Scientist: The target is a DUF1643 domain-containing protein from Clostridium tyrobutyricum: MKKDAIIDQSRKYRYSLSRIWDQSLKKVVFIMLNPSTADALEDDQTVRKCISFAKRWNFGSLEIVNLFAYRATKPKDLKMICKNGTFDPVGEKNDFYILEAIKNADKIVIAWGENSFCSRDSAVLTLLKNYKLYCLDTCKNGNPKHPLFLALDTELKNYI

The starting design is an 89-residue minibinder: MDLSPMKETFEGDEYTVLFVAANIEEAEKEAEKALEEARKKFGDDELEVVLKRLSLEDNPEELKELLKFAPYDPNLLYFEIKIKRIKKR

The predicted pose of the binder on its target:
């Protein structure tokens, strides 16, 4: 399996993470809230779950991009950074990497969870207004559920 | 604030990083960070480390990855570091 990541030189922003196991098959993109600890060297539980879904759906590769590129360890830290405006947790190049990831994607799966901050979910939905979006399930507020705790046999649904 | 992007690749016991630096000293500092990350993965195993300066003439595909978001800047230096685990015996 080939493992790629695009990380800034401070190592505080991860714009993209890719896993490639069959180049003859199509690519799926996941758009989540913000990066976990995974990089080109290591997977985490979220990346392993996304690989399991992608393999079940007969994809040969995945790319993970995020609403925020900043590698916050706790969601509440991300909320505070965004609310206080102390620095930009999105990352200057993040929208460019979202658009690059989806160019060759067969399906785009949004999965950032119940909570987003600073209207970043609305901004990305506007950025992607001409693309067909999928999700695994929706929260009560209509937001797309994170994949980690969903059953592996969960079917893809059209979002909106 | 975010700094310049770099591309990491791991396949077949080889860790590769493509990055940009203002000078040789900064490139060596980035190479040391990449080696630290590789040590977390490979532990005390013997490693082969190759730092190569990239050019448009010799390395267009490697540079293509770094140039996706910024045009080539002749005042910057472009690098590839490859770190490979050496199999014993």
């Amino acid at each position: 399996m080939k493992k790629d990541a695009i990380i800034d030189q401070s190592r505080k922003y991860r714009y993209s993470l890719s896993r490639i196991w069959d180049q003859s098959l199509k690519k799926v993109v996941f758009i989540m809230l913000n990066p976990s600890t995974a990089d080109a060297l290591e997977d985490d539980q979220t990346v392993r779950k996304c690989i399991s879904f992608a393999k079940r759906w007969n994809f040969g590769s995945l790319e993970i991009v995020n609403l925020f590129a900043y590698r916050a360890t706790k969601p509440k830290d991300l909320k505070m950074i965004c609310k206080n405006g102390t620095f930009d947790p999105v990352g200057e190049k993040n929208d460019f990497y979202i658009l690059e990831a989806i160019k060759n994607a067969d399906k785009i799966v949004i999965a950032w969870g119940e909570n987003s901050f600073c209207s970043r979910d609305s901004a990305v939905l506007t950025l992607l207004k001409n693309y067909k979006l999928y999700c695994l399930d929706t929260c009560k507020n209509g937001n797309p559920k994170h994949p980690l705790f969903l059953a592996l046999d969960t079917e893809l649904k059209n979002y909106i | 604030m975010d700094l310049s992007p770099m591309k990491e690749t791991f396949e077949g016991d080889e860790y590769t990083v493509l990055f940009v630096a203002a000078n040789i000293e900064e490139a060596e500092k980035e190479a040391e960070k990449a080696l630290e990350e590789a040590r977390k993965k490979f532990g005390d195993d013997e490693l082969e480390v190759v730092l190569k300066r990239l050019s448009l003439e010799d390395n267009p595909e490697e540079l293509k990855e770094l140039l996706k978001f910024a045009p080539y800047d002749p005042n910057l230096l472009y690098f590839e570091i490859k770190i490979k685990r050496i199999k014993k015996r």

Where do they meet?

Colleague: The binder's first strand pairs with the target's through backbone hydrogen bonds to target K3, A5 and I7. Binder F10, Y15 and K41 gather around target L41, while binder K68 and F69 rest against the target helix carrying F96. All structures and binding effects here are model predictions, so experiments might show otherwise.

Scientist: True or false: with D2N and F69K, the binder no longer binds as well as the start, our first reference.

Colleague: True, it is predicted to bind far less well. Loop residue D2 originally hydrogen-bonds to target Y15, and F69 lies against target K93, F96 and Y97. Lysine may be unwelcome beside target K93, but the variant has no reliable pose, and neither change can be singled out. Both are dropped.

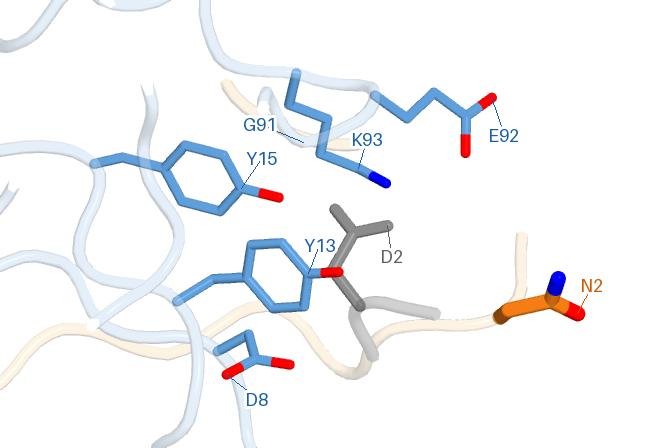
D2N on the earlier pose near target D8, Y13, Y15 and E92, with the old side chain gray, the new orange and target residues blue. Each close-up shows one of several predicted models, with close polar atoms joined by dashes; the text follows the consensus of the predictions, so the two can differ.

Scientist: How would you describe the impact of E8Q and E65V on binding?

Colleague: Positive, the predictions say, and this becomes the reference. On the first strand, E8 sits near target D39, another negative charge. Glutamine keeps the strand pairing, removes that repulsion and adds a hydrogen bond to the backbone of target A40. Binder E37 also gains a salt bridge to target R11. Position 65, in the second helix, has no steady target contact either way, so E8Q is the likelier contributor, though it isn't tested alone.

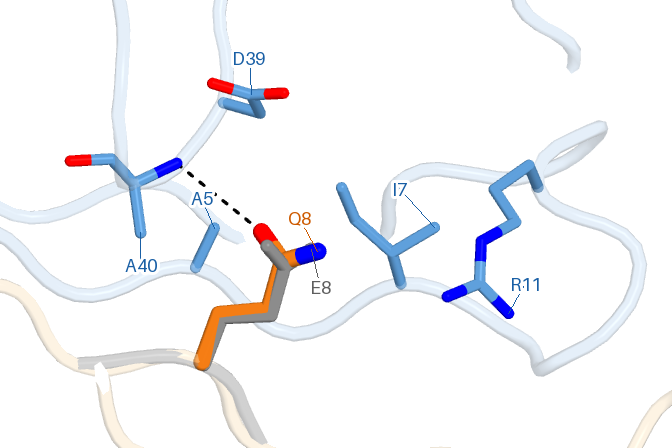
E8Q beside target A5, D39 and A40.

Scientist: Summarise the binding consequence of M6V with V20I.

Colleague: Reduced predicted binding, so the reference stays. On the first strand, M6 lies across target I7, Q9 and R11, whereas the shorter valine packs against Q9 only. Position 20, on the second strand, bonds to target Q9 through its backbone with either side chain. That suggests the lost packing matters more.

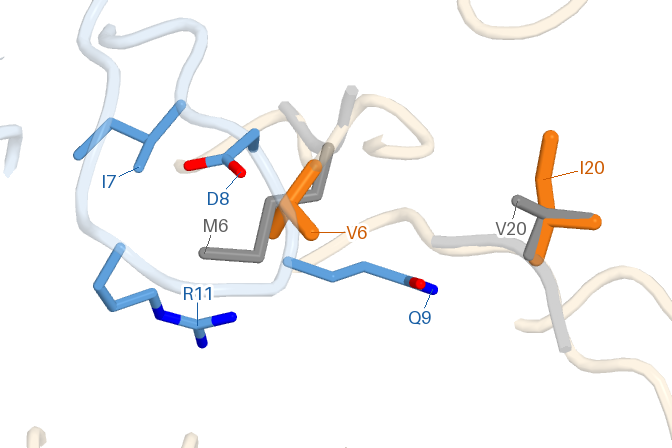
M6V and V20I near target I7, Q9 and R11.

Scientist: Does the variant with M6V and Q8N lose affinity?

Colleague: Yes, predicted affinity falls sharply, and it is discarded. There is no dependable pose to inspect. Both changes shorten first-strand side chains, and asparagine may be unable to reach the backbone of target A40 as glutamine does.

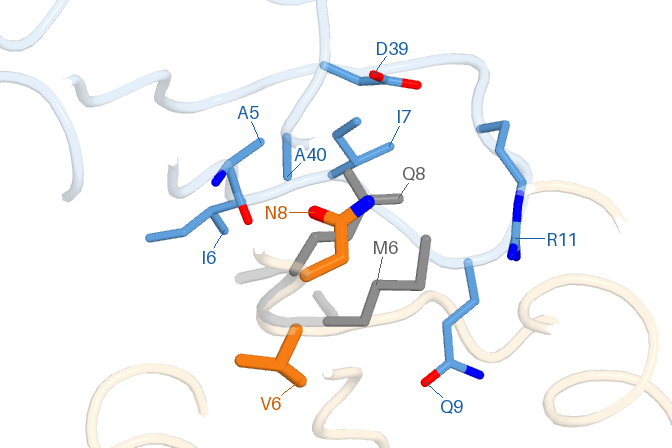
M6V and Q8N on the earlier pose, near target I7, Q9, R11 and A40.

Scientist: Is binding lost with F10M and E11Q?

Colleague: Yes, modelled binding declines steeply, so neither is kept. In the reference's first strand, F10 pairs with target K3 and nestles against target A40 and L41, while E11 touches target K2. Neither replacement holds a steady contact. The ring, or the acid beside a lysine, may help secure this end of the strand.

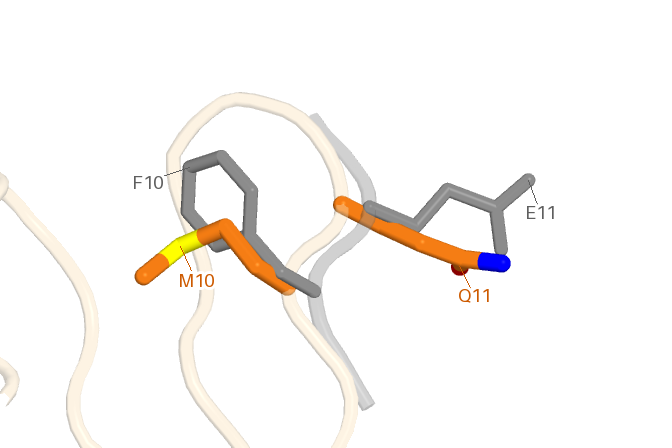
F10M and E11Q, with the earlier binder laid onto the new pose.

Scientist: True or false: with K41H and F69A, the binder no longer binds as well as the reference.

Colleague: False; it is predicted to bind better and becomes the reference. In the first helix, histidine stays against target L41, gives up lysine's bond to that backbone, and replaces the salt bridge to target E42 with a hydrogen bond. A69 loses target I6 but still touches target K93, F96 and Y97, and its backbone now bonds to that lysine. Binder K68 regains contact with target F96. A smaller residue may let the loop settle better, although either change could be responsible.

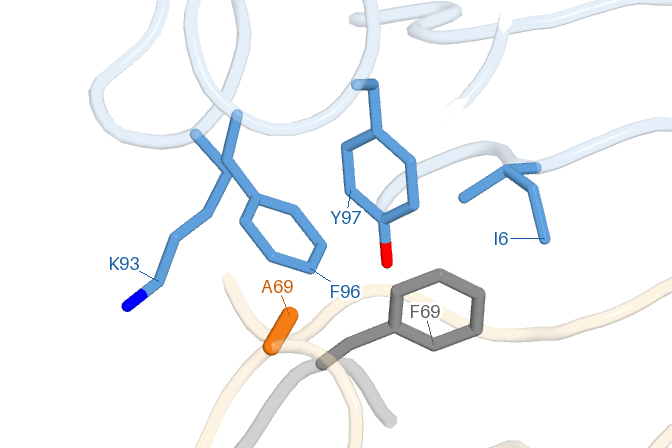
F69A beside target I6, K93, F96 and Y97.

Scientist: What impact do M6L and Y72D have on binding?

Colleague: A negative one, as computed, so both are dropped. Leucine keeps methionine's contacts with target I7 and Q9 but misses R11, perhaps because a branched chain reaches less far. Binder loop position 72 has no lasting target contact before or after, though an indirect effect is possible.

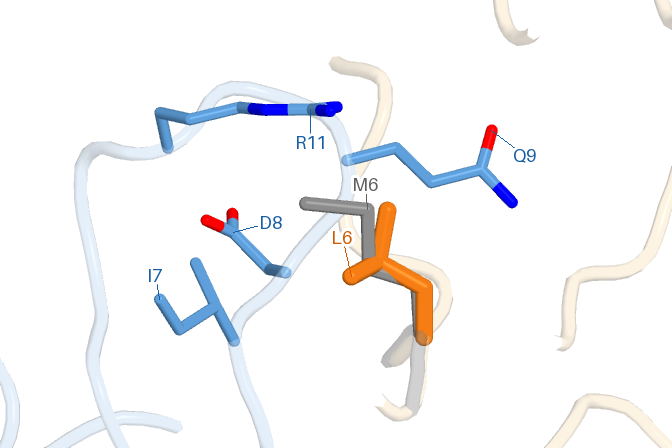
M6L near target I7, Q9 and R11.

Scientist: Sum up what M6L with F10L does to binding.

Colleague: Reduced binding is predicted, and the reference holds. L6 again misses target R11. L10 keeps the strand pairing and its packing with target K3 and L41, but loses target A40. This trial alone can't separate the two losses.

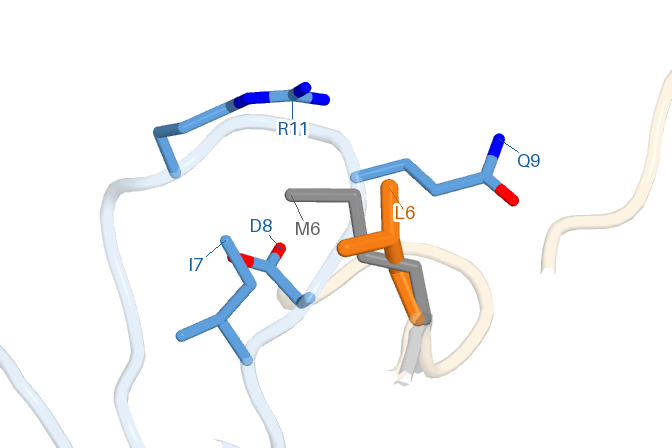
M6L alongside target I7, D8, Q9 and R11.

Scientist: Does the variant with S4P and Y15F lose affinity?

Colleague: No, predicted affinity is roughly preserved, and the reference stays. Proline, which has no backbone NH, loses loop residue S4's hydrogen bond to target Q9. On the binder's second strand, F15 covers target L41 as tyrosine does, suggesting that the ring matters more than the hydroxyl.

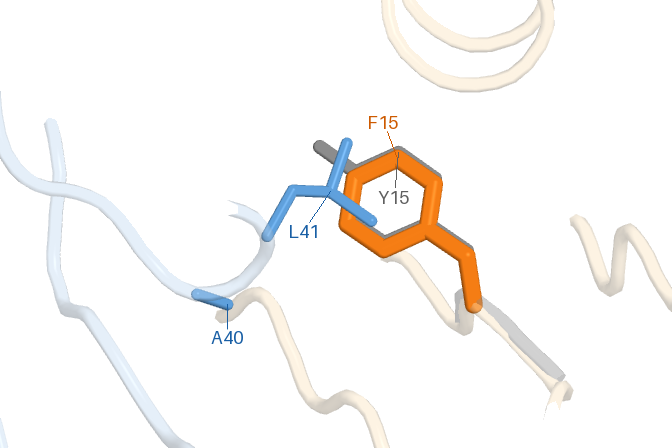
Binder Y15F beside target A40 and L41.

Scientist: Is binding lost with D2Q and K68R?

Colleague: No, it's expected to stay about level, and neither is carried forward. Q2 trades backbone bonds with target Q9 and S10 for hydrogen bonds to target Y15, D88 and the E92 backbone. In the second helix, R68 keeps target F96 and adds a salt bridge to target E100. New polar contacts may merely repay the cost of losing old ones and displacing water.

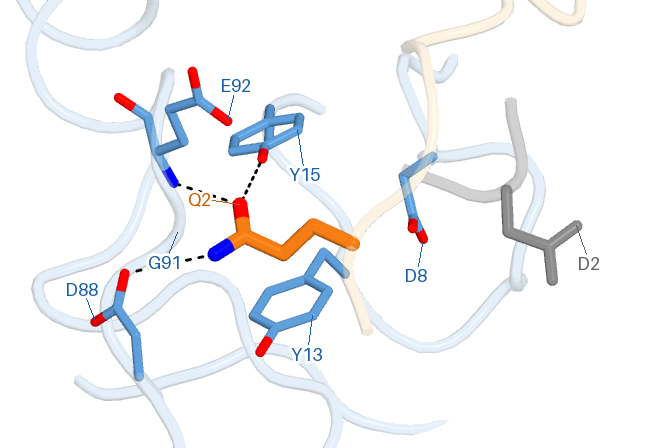
D2Q near target Y13, Y15, D88 and E92, with the earlier binder laid onto the new pose.

Scientist: True or false: with M6F and F10V, binding falls short of the reference.

Colleague: True, it is modelled as weaker, so both are set aside. F6 touches target I7, D8 and R11 but loses Q9. V10 keeps its backbone bond to target K3 but no longer packs against it. Hydrophobic character alone seems insufficient on this strand, where shape probably counts too.

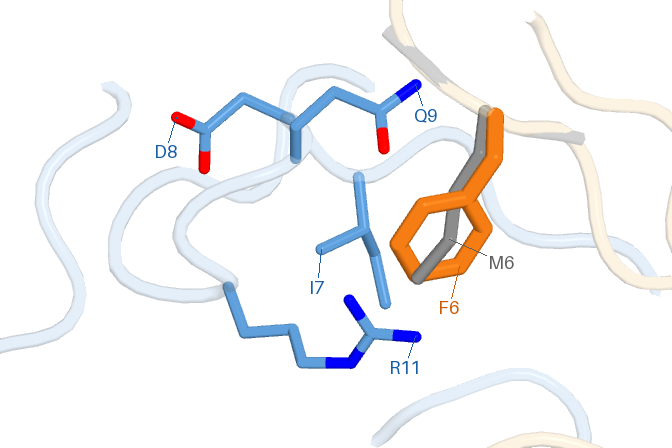
M6F among target I7, D8, Q9 and R11.

Scientist: How would you describe the impact of E11K and Y15L?

Colleague: Strongly negative in the prediction, and neither is kept. The binder adopts a different pose, with position 11 leaving target K2 and position 15 leaving target L41. Placing lysine next to lysine could cause repulsion, and leucine may substitute poorly for a broad ring.

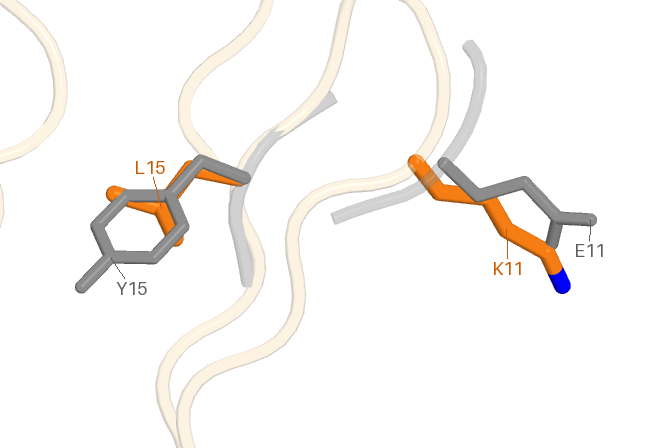
Binder E11K and Y15L, with the earlier binder laid onto the new pose.

Scientist: Summarise the binding consequence of Y15D with H41Y.

Colleague: Greatly reduced predicted binding, leaving the reference in place. Both original residues lean on target L41, and H41 also bonds to target E42. Aspartate would put a charge against that leucine, and tyrosine might crowd the site, but without a trustworthy pose these are inferences.

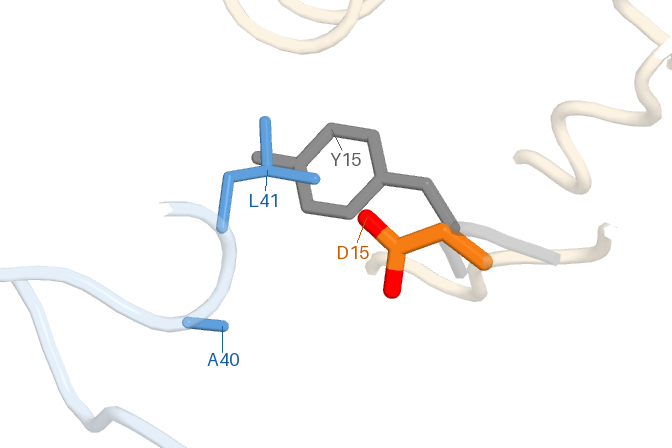
Binder Y15D on the earlier pose, near target A40 and L41.

Scientist: Does the variant with D2F and F19L lose affinity?

Colleague: Yes, a large loss is predicted, so it is dropped. F2 only grazes target Q9, without D2's backbone bonds to target Q9 and S10. Second-strand position 19 hardly meets the target either way. Further off, binder M6 loses packing with target I7, and binder Q8 its bond to target A40, so the disturbance seems to spread along the strand.

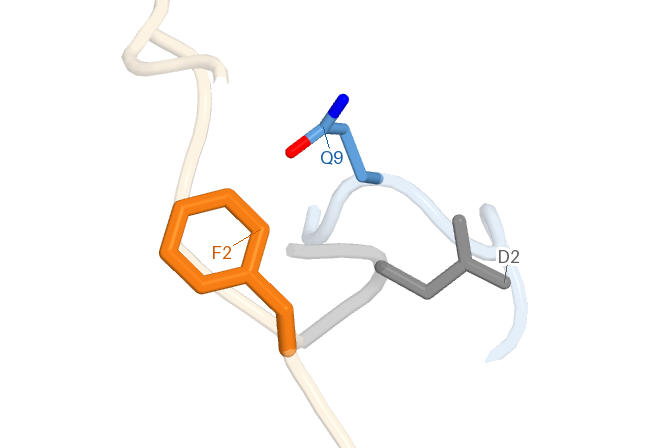
D2F near target Q9, with the earlier binder laid onto the new pose.

Scientist: Is binding lost with E11G and V20N?

Colleague: Yes, computed binding declines greatly, and the reference stays. N20 adds a hydrogen bond to target Q9, while G11 loses target K2 and just brushes target M1. Those contacts hardly explain so large a drop. Glycine and asparagine are both poor strand formers, so the binder's sheet may suffer.

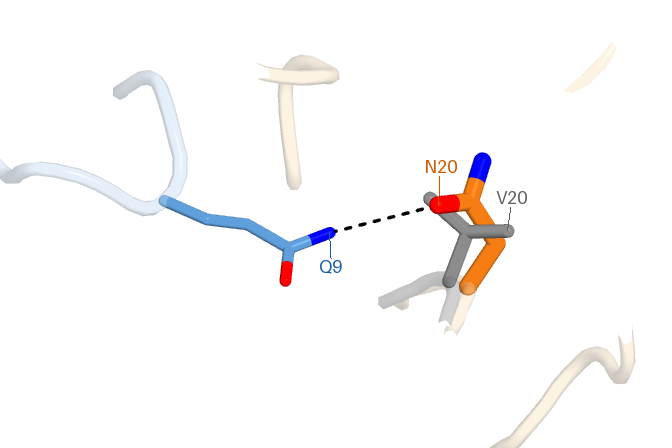
V20N beside target Q9.

Scientist: True or false: with L3R and F10L, the binder no longer binds as well as the reference.

Colleague: False; it is predicted to bind about as well, though it doesn't replace the reference. In the opening loop, R3 rests on target Y13 as leucine does. L10 again keeps target K3 and L41 while losing A40. That points toward M6L as the cost in the earlier trial with F10L, unless arginine compensates here.

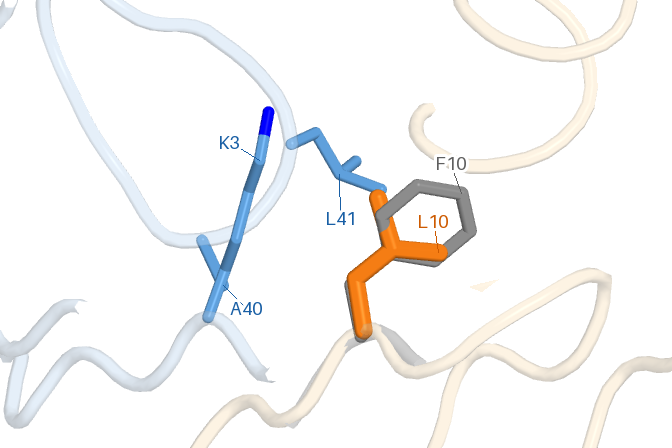
F10L beside target K3, A40 and L41.

Scientist: Which design is best overall?

Colleague: The one carrying E8Q, K41H, E65V and F69A, which has a confidently modelled interface and is predicted to bind better than the start: MDLSPMKQTFEGDEYTVLFVAANIEEAEKEAEKALEEARKHFGDDELEVVLKRLSLEDNPEELKVLLKAAPYDPNLLYFEIKIKRIKKR

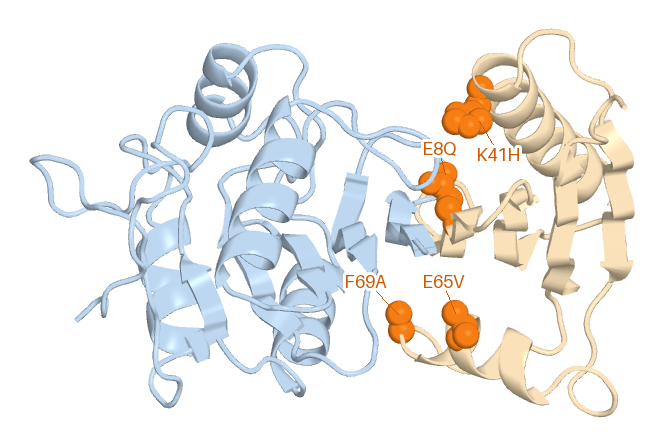
The final complex, with the target pale blue, the binder pale orange and side chains that differ from the start as orange spheres.

Scientist: What does this target want from a binder?

Colleague: The changes come in pairs, so individual preferences are inferred. The predictions favor a binder strand paired with target K3 through I7. At binder position 6 they favor methionine, the only residue tried that spans target I7, Q9 and R11. At position 8 they favor glutamine, neutral beside target D39 and long enough to bond to target A40.

Around target L41, they favor phenylalanine or possibly leucine at binder position 10, an aromatic ring at 15 and histidine at 41. Alanine at 69 suffices against the target helix, and glutamate at 11 suits target K2.

They disfavor variants with branched or aromatic residues at binder position 6, phenylalanine at 2, a charge against target L41, like charges facing each other at 8, 11 or 69, or poor strand formers in the sheet. An extra hydrogen bond or salt bridge does not guarantee better predicted binding.